A binder for this peptidylprolyl isomerase must reconcile two kinds of chemistry: the site combines a hollow of aromatic and aliphatic side chains with a rim of loops and charged groups, which give up their water only at a cost.

Target: MGVEIETLTPGDGRTFPKKGQRVVVHYVGTLADGKVFDSSRSRGKPFKFKIGHQEVIRGWEEGVAQMSVGQRAKLICSPDYAYGSKGHPGVIPPNATLTFDVDPELC

Starting nanobody: QVQLQESGGGLVQAGGSLRLSCAASGSDIDDYYITWYRQAPGKQREWVATMYALGDIVYASSVEGRFTLSRDNAKNTVYLQMNSLKPEDTAVYYCNLAKMRLEYWGQGTQVTVSS

Here is the predicted structure of the unmutated complex.
Amino acid sequence: MGVEIETLTPGDGRTFPKKGQRVVVHYVGTLADGKVFDSSRSRGKPFKFKIGHQEVIRGWEEGVAQMSVGQRAKLICSPDYAYGSKGHPGVIPPNATLTFDVDPELC
Amino acid sequence: QVQLQESGGGLVQAGGSLRLSCAASGSDIDDYYITWYRQAPGKQREWVATMYALGDIVYASSVEGRFTLSRDNAKNTVYLQMNSLKPEDTAVYYCNLAKMRLEYWGQGTQVTVSS
Repeated sequence: MGVEIETLTPGDGRTFPKKGQRVVVHYVGTLADGKVFDSSRSRGKPFKFKIGHQEVIRGWEEGVAQMSVGQRAKLICSPDYAYGSKGHPGVIPPNATLTFDVDPELC
Repeated sequence: QVQLQESGGGLVQAGGSLRLSCAASGSDIDDYYITWYRQAPGKQREWVATMYALGDIVYASSVEGRFTLSRDNAKNTVYLQMNSLKPEDTAVYYCNLAKMRLEYWGQGTQVTVSS
């Protein structure tokens, strides 16, 4: 499936973000070898985006949409749910599976 | 909206140096992956260097040891110091900021290295 969700902290199981909702997240992103390539925590501020507006990779669009209030999870994103065969030169290699420890402040 | 403006290009003799600047507005540059690309006439755009969000820097092998990428968060500006320039470094240099599917480009600055 393009994104696997591994729950670290359960949410309420009933309150989910809606399309267009602004989501505020802390996250740590790692490559398959465990190298951290990005972290909102190292910058000391969260990342914000509107879910459903294609501001984030597909793994986040679909994965965060399935997370309920209070939930923290790892999102394991296959390449076509991340940066695909292009990757991002110097940052994300081609065909990379990315893992994100995502801690959103939903609603 | 994030906007980028490159500057610092020009004509320089081989062996010389230039410092390119990329000034950003509309967001903090430390939120993004910061990349320089270059494009010579009739060629595909070539990756030059990237600063990761964590501050690690990776250079293309063709420029490693000659180019240095840095940033000044107080001025919201990225710099590319280019030393030991060669004629093959002649290109339009583009600043790029990227985060997830968000991506912003400057209009580019011309660097011409004469023999």

All structures and binding effects here are inferred by computation, and none has been measured. Residues are numbered sequentially along each chain, without an antibody numbering scheme. Each mutant is made from and compared with the parent, the best design so far, which only an improvement replaces.

## R101F

Binder R101, in CDR3, lies against target Q54, E55, V56 and I57, with hydrogen bonds to the E55 and V56 backbones. Is the R101F mutant a stronger binder?

Result: No, it is predicted to be weaker, and no reliable pose emerges. A phenyl ring probably cannot replace arginine's polar interactions.

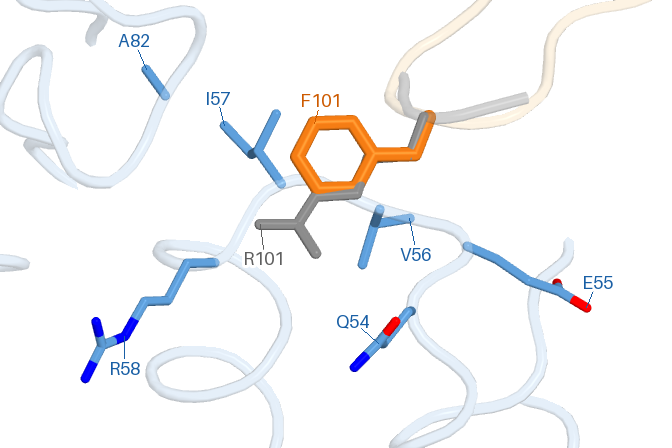
R101F near target Q54 to R58, with the old side chain gray, the new one orange and target residues blue. Only one of the repeated predictions is pictured each time, with dashes for its possible hydrogen bonds; some don't hold up in repeat predictions, and the text doesn't count them.

## R101L

Leucine offers the same stretch of target a smaller, aliphatic side chain. Does R101L bind more tightly than the parent?

Result: No, less tightly by prediction, with an uncertain placement. Ring bulk alone therefore seems unlikely to explain the previous loss.

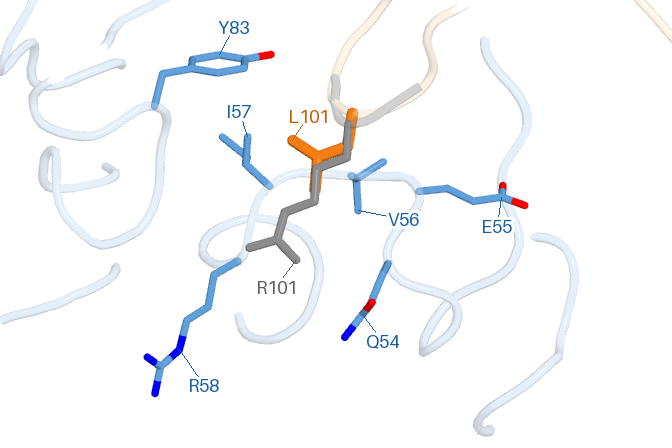
R101L beside target Q54 to R58 and Y83.

## R101W

Tryptophan replaces the flexible arginine along target Q54 to I57 with a broad ring bearing an NH. True or false: with R101W, the nanobody binds less well than the parent.

Result: True, predicted binding is far weaker. The complex is poorly defined, perhaps because the rigid ring cannot follow arginine's path.

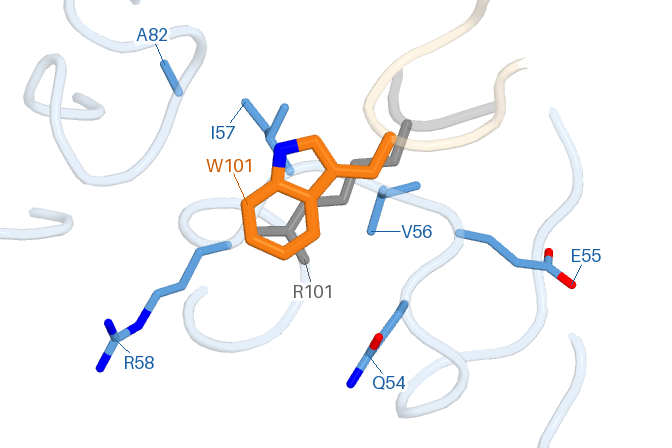
R101W with target Q54 to R58 and A82.

## R101I

Isoleucine branches next to the backbone, where binder R101 hydrogen-bonds to target E55. Briefly, how does R101I change binding?

Result: It sharply erodes predicted binding and leaves no trustworthy pose. Besides removing polarity, it may disturb the backbone pairing.

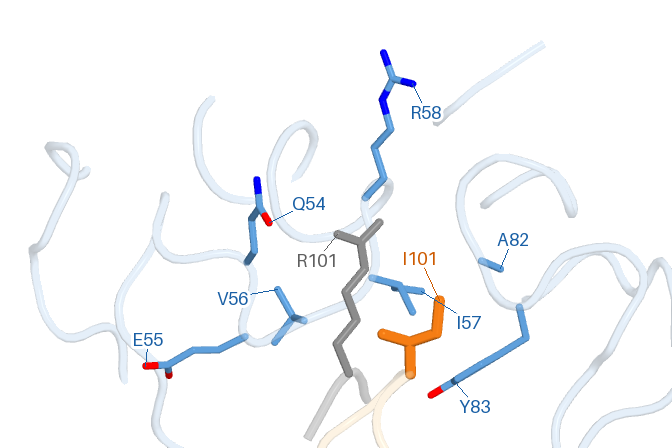
R101I among target Q54 to R58, A82 and Y83.

## R101Y

Tyrosine brings a ring and a hydroxyl to where binder R101 meets the target V56 backbone. If only improved binders are worth making, does R101Y qualify?

Result: It doesn't; computed binding goes down, and the docking is uncertain. Arginine's combination of reach, charge and hydrogen bonding appears hard to imitate.

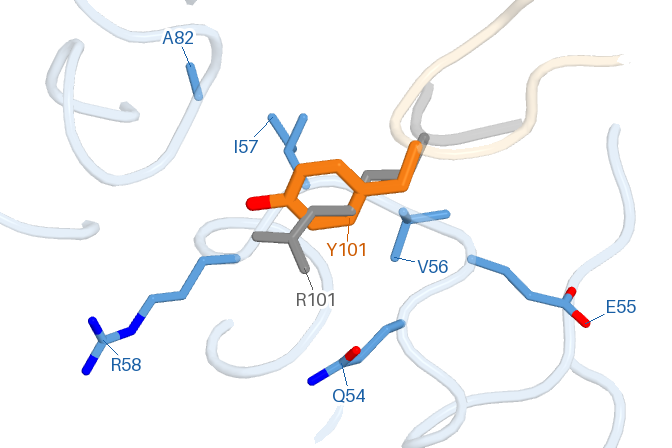
R101Y alongside target Q54 to R58 and A82.

## M100E

Binder M100, in CDR3, sits among target F47, V56, I57, W60 and F100, while its backbone hydrogen-bonds to Y83. Is M100E a stronger binder?

Result: No, it is predicted to be much weaker, without a dependable pose. Burying a carboxylate in this oily pocket probably costs hydration that nothing repays.

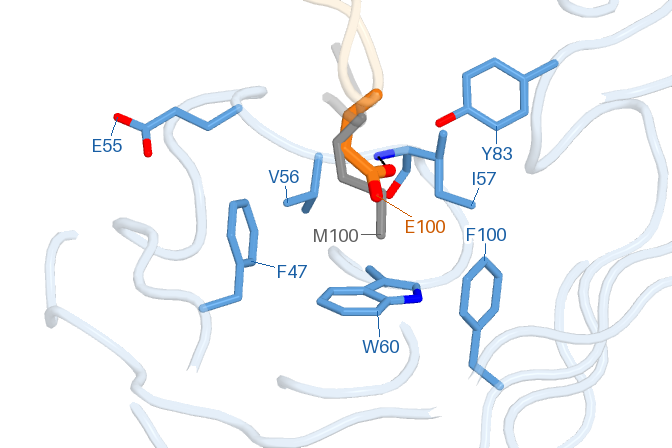
M100E with target F47, V56, I57, W60, Y83 and F100.

## D31E

Binder D31, in CDR1, forms salt bridges with target R43 and K45. Does the longer acid of D31E give tighter binding?

Result: No, modelled binding is about as tight. E31 touches K45 but makes neither bridge, suggesting that their exact geometry matters little while the charge remains. The parent keeps D31.

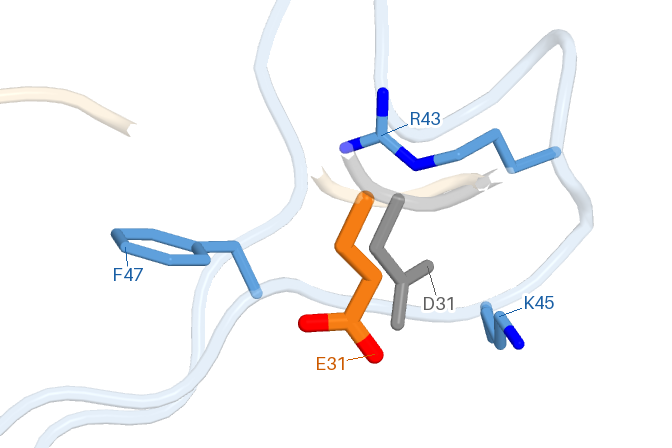
D31E near target R43, K45 and F47.

## A98L

Binder A98, in CDR3, touches target H88. True or false: A98L binds less well than the parent.

Result: False; it is predicted to bind better and becomes the parent. L98 still meets H88, which gains a hydrogen bond from binder T35. The larger side chain may fill spare room and steady the histidine.

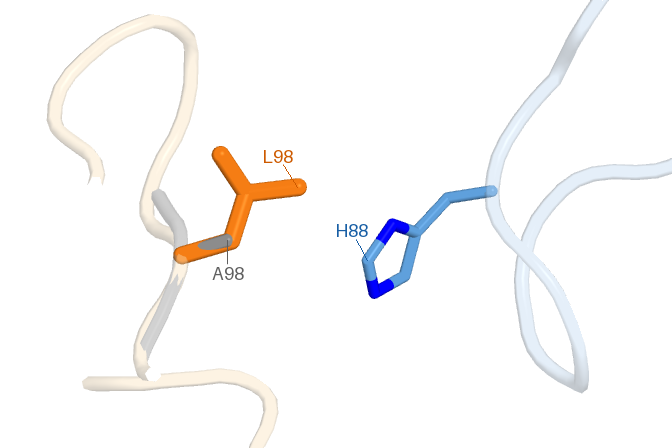
A98L beside target H88.

## L98I

Binder L98 rests against target H88, and isoleucine moves its branch toward the backbone. What does L98I do to binding?

Result: It erodes predicted binding, so L98 stays. I98 still touches H88, and binder Y52 gains a hydrogen bond to the target V91 backbone. However, the hydrogen bonds from binder T35 to H88 and binder M100 to target Y83 disappear, as does binder Y37's contact with target P89. The altered shape seems to shift neighbouring contacts.

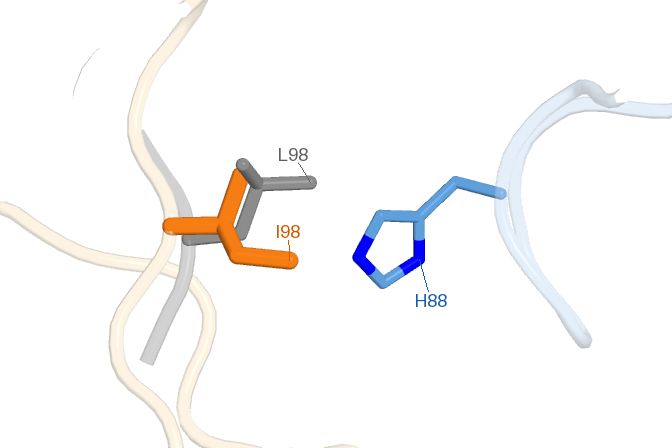
L98I next to target H88.

## D28E

Binder D28, in CDR1, forms a salt bridge with target K45. On a budget reserved for improvements, does D28E qualify?

Result: It doesn't; computed binding is essentially flat, and D28 stays. E28 keeps the bridge, while binder Y52 picks up contact with target F37. Either acid apparently reaches the flexible lysine.

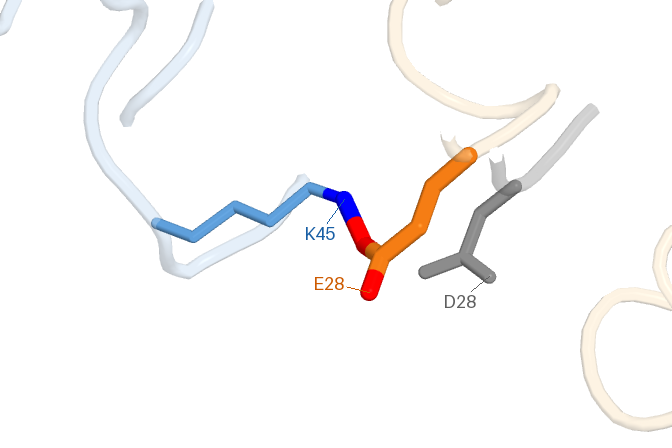
D28E with target K45.

## K99S

In the parent, CDR3 residue K99 hydrogen-bonds to target Y27, pairs with D38 and lies against F47, though close to the like-charged R43. Is K99S a stronger binder?

Result: No, it is predicted to be far weaker, with no convincing pose. Short, neutral serine probably sacrifices much more than it gains by relieving repulsion.

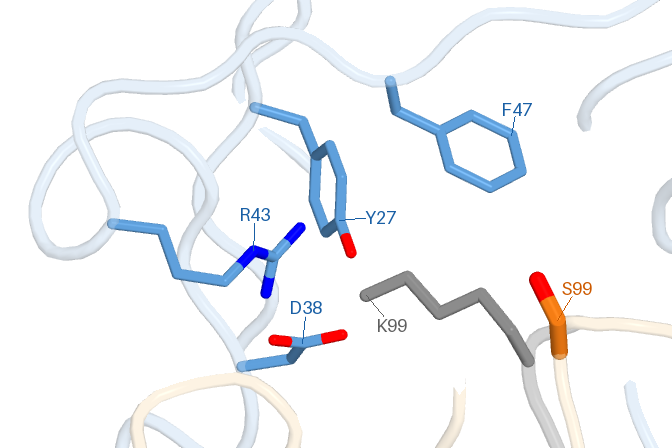
K99S among target Y27, D38, R43 and F47.

## V58E

Binder V58, in CDR2, leans on target G90. Does V58E bind more tightly than the parent?

Result: No, much less tightly in the prediction, and its placement is unresolved. Glycine offers no countercharge, so a carboxylate is likely a poor substitute for this close nonpolar contact.

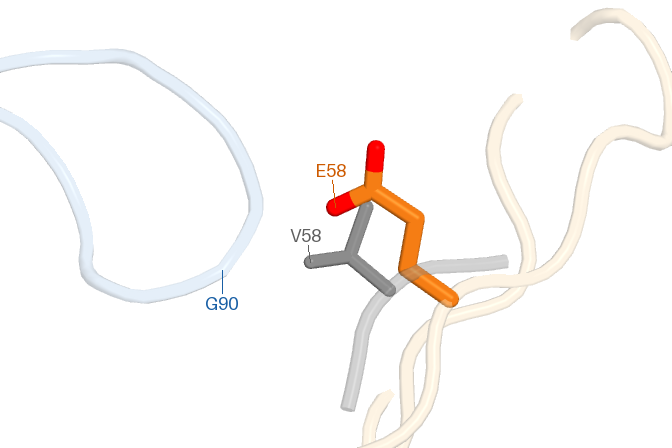
V58E near target G90.

## Y33F

Binder Y33, in CDR1, hydrogen-bonds to target D38 and also touches H88 and V91. True or false: removing its hydroxyl through Y33F weakens binding.

Result: False; modelled binding improves, and F33 joins L98 in the parent. The ring loses the hydrogen bond but keeps its neighbours and adds target F37. Binder Y52 also gains contact with target F37 and K35, hydrogen-bonding to the latter. Better nonpolar packing plausibly outweighs the lost bond.

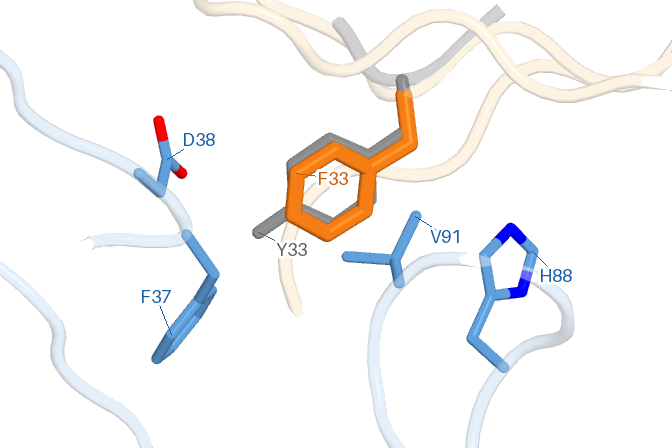
Y33F amid target F37, D38, H88 and V91.

## K99R

Arginine retains the positive charge with which binder K99 engages target Y27 and D38, beside F47. How does K99R affect binding?

Result: It lowers predicted binding. R99 still touches F47 but loses both polar bonds, while binder Y37 parts from target P89 and binder Y52 from target K35. The site seems to suit lysine's compact tip, so charge alone is probably insufficient.

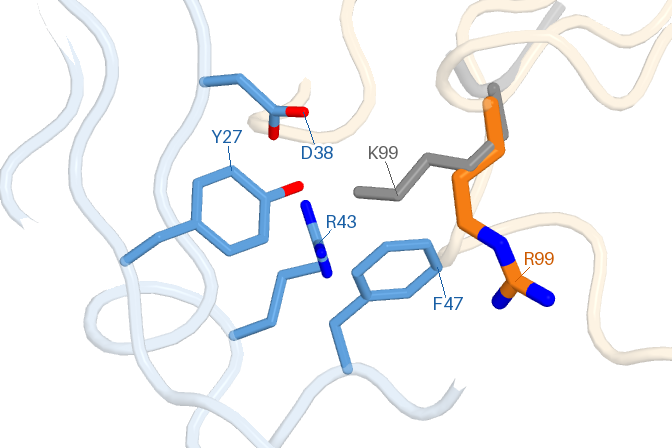
K99R with target Y27, D38, R43 and F47.

## L54Y

Binder L54, in CDR2, lies across target V36, D38 and S39. Does L54Y earn a place among mutants that improve binding?

Result: It doesn't; expected binding falls. Y54 hydrogen-bonds to the V36 backbone and touches target F37 and D38. Yet binder F33 and T35 lose their interactions with target H88, and binder T50 its hydrogen bond to target P89. The larger ring may lever the nanobody away from that loop.

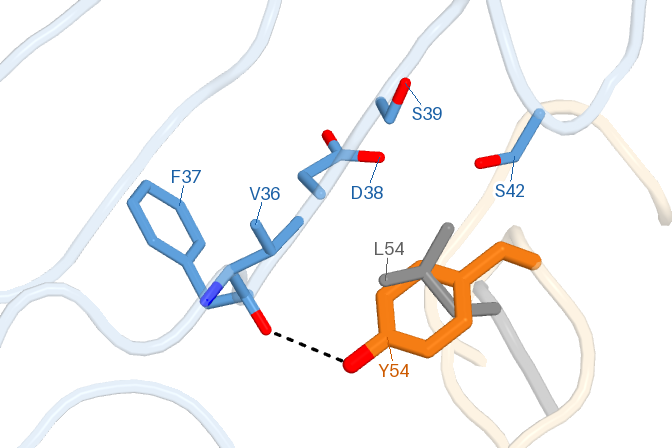
L54Y beside target V36 to S39 and S42.

## Y52D

Binder Y52, in CDR2, contacts target K35, F37, G90 and V91, hydrogen-bonding to K35 and the G90 backbone. Is Y52D a stronger binder?

Result: Yes, it is predicted to be much stronger and becomes the parent. D52 touches only V91, so its contacts do not explain the gain. Relief of crowding or attraction toward K35 is possible.

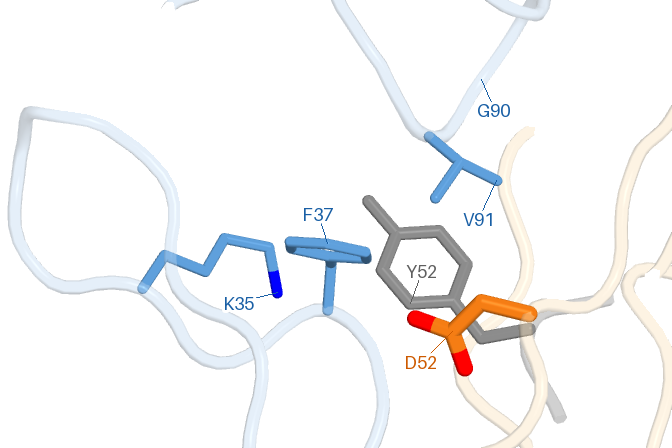
Y52D with target K35, F37, G90 and V91.

## What does this target want?

The best design carries Y33F, Y52D and A98L. It has a confidently modelled interface and is predicted to bind far better than the starting nanobody.

Final nanobody: QVQLQESGGGLVQAGGSLRLSCAASGSDIDDYFITWYRQAPGKQREWVATMDALGDIVYASSVEGRFTLSRDNAKNTVYLQMNSLKPEDTAVYYCNLLKMRLEYWGQGTQVTVSS

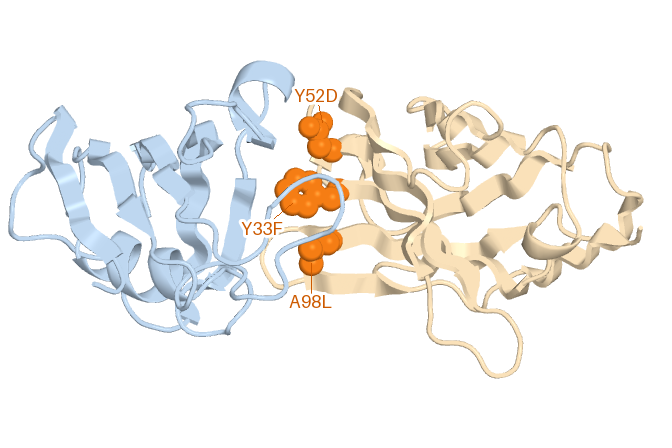
The final complex, with the target pale blue, the binder pale orange and side chains that differ from the start as orange spheres.

The predictions favor an interface built on the binder's CDR3: leucine at 98 against target H88 and Y83, lysine at 99 reaching Y27 and D38, nonpolar methionine at 100 in the pocket, and arginine at 101 along Q54 to I57.

Around that core, they favor phenylalanine at binder position 33, aspartate at 52, and the aliphatic L54 and V58, with contacts to the target's H88 to V91 loop preserved. Binder positions 28 and 31, near target K45, each tolerate either acid.

They disfavor acids at binder positions 58 and 100, aromatic or aliphatic replacements at 101, serine at 99 and tyrosine at 54. Even the conservative swaps L98I and K99R cost predicted binding, suggesting that shape needs as much care as chemical class.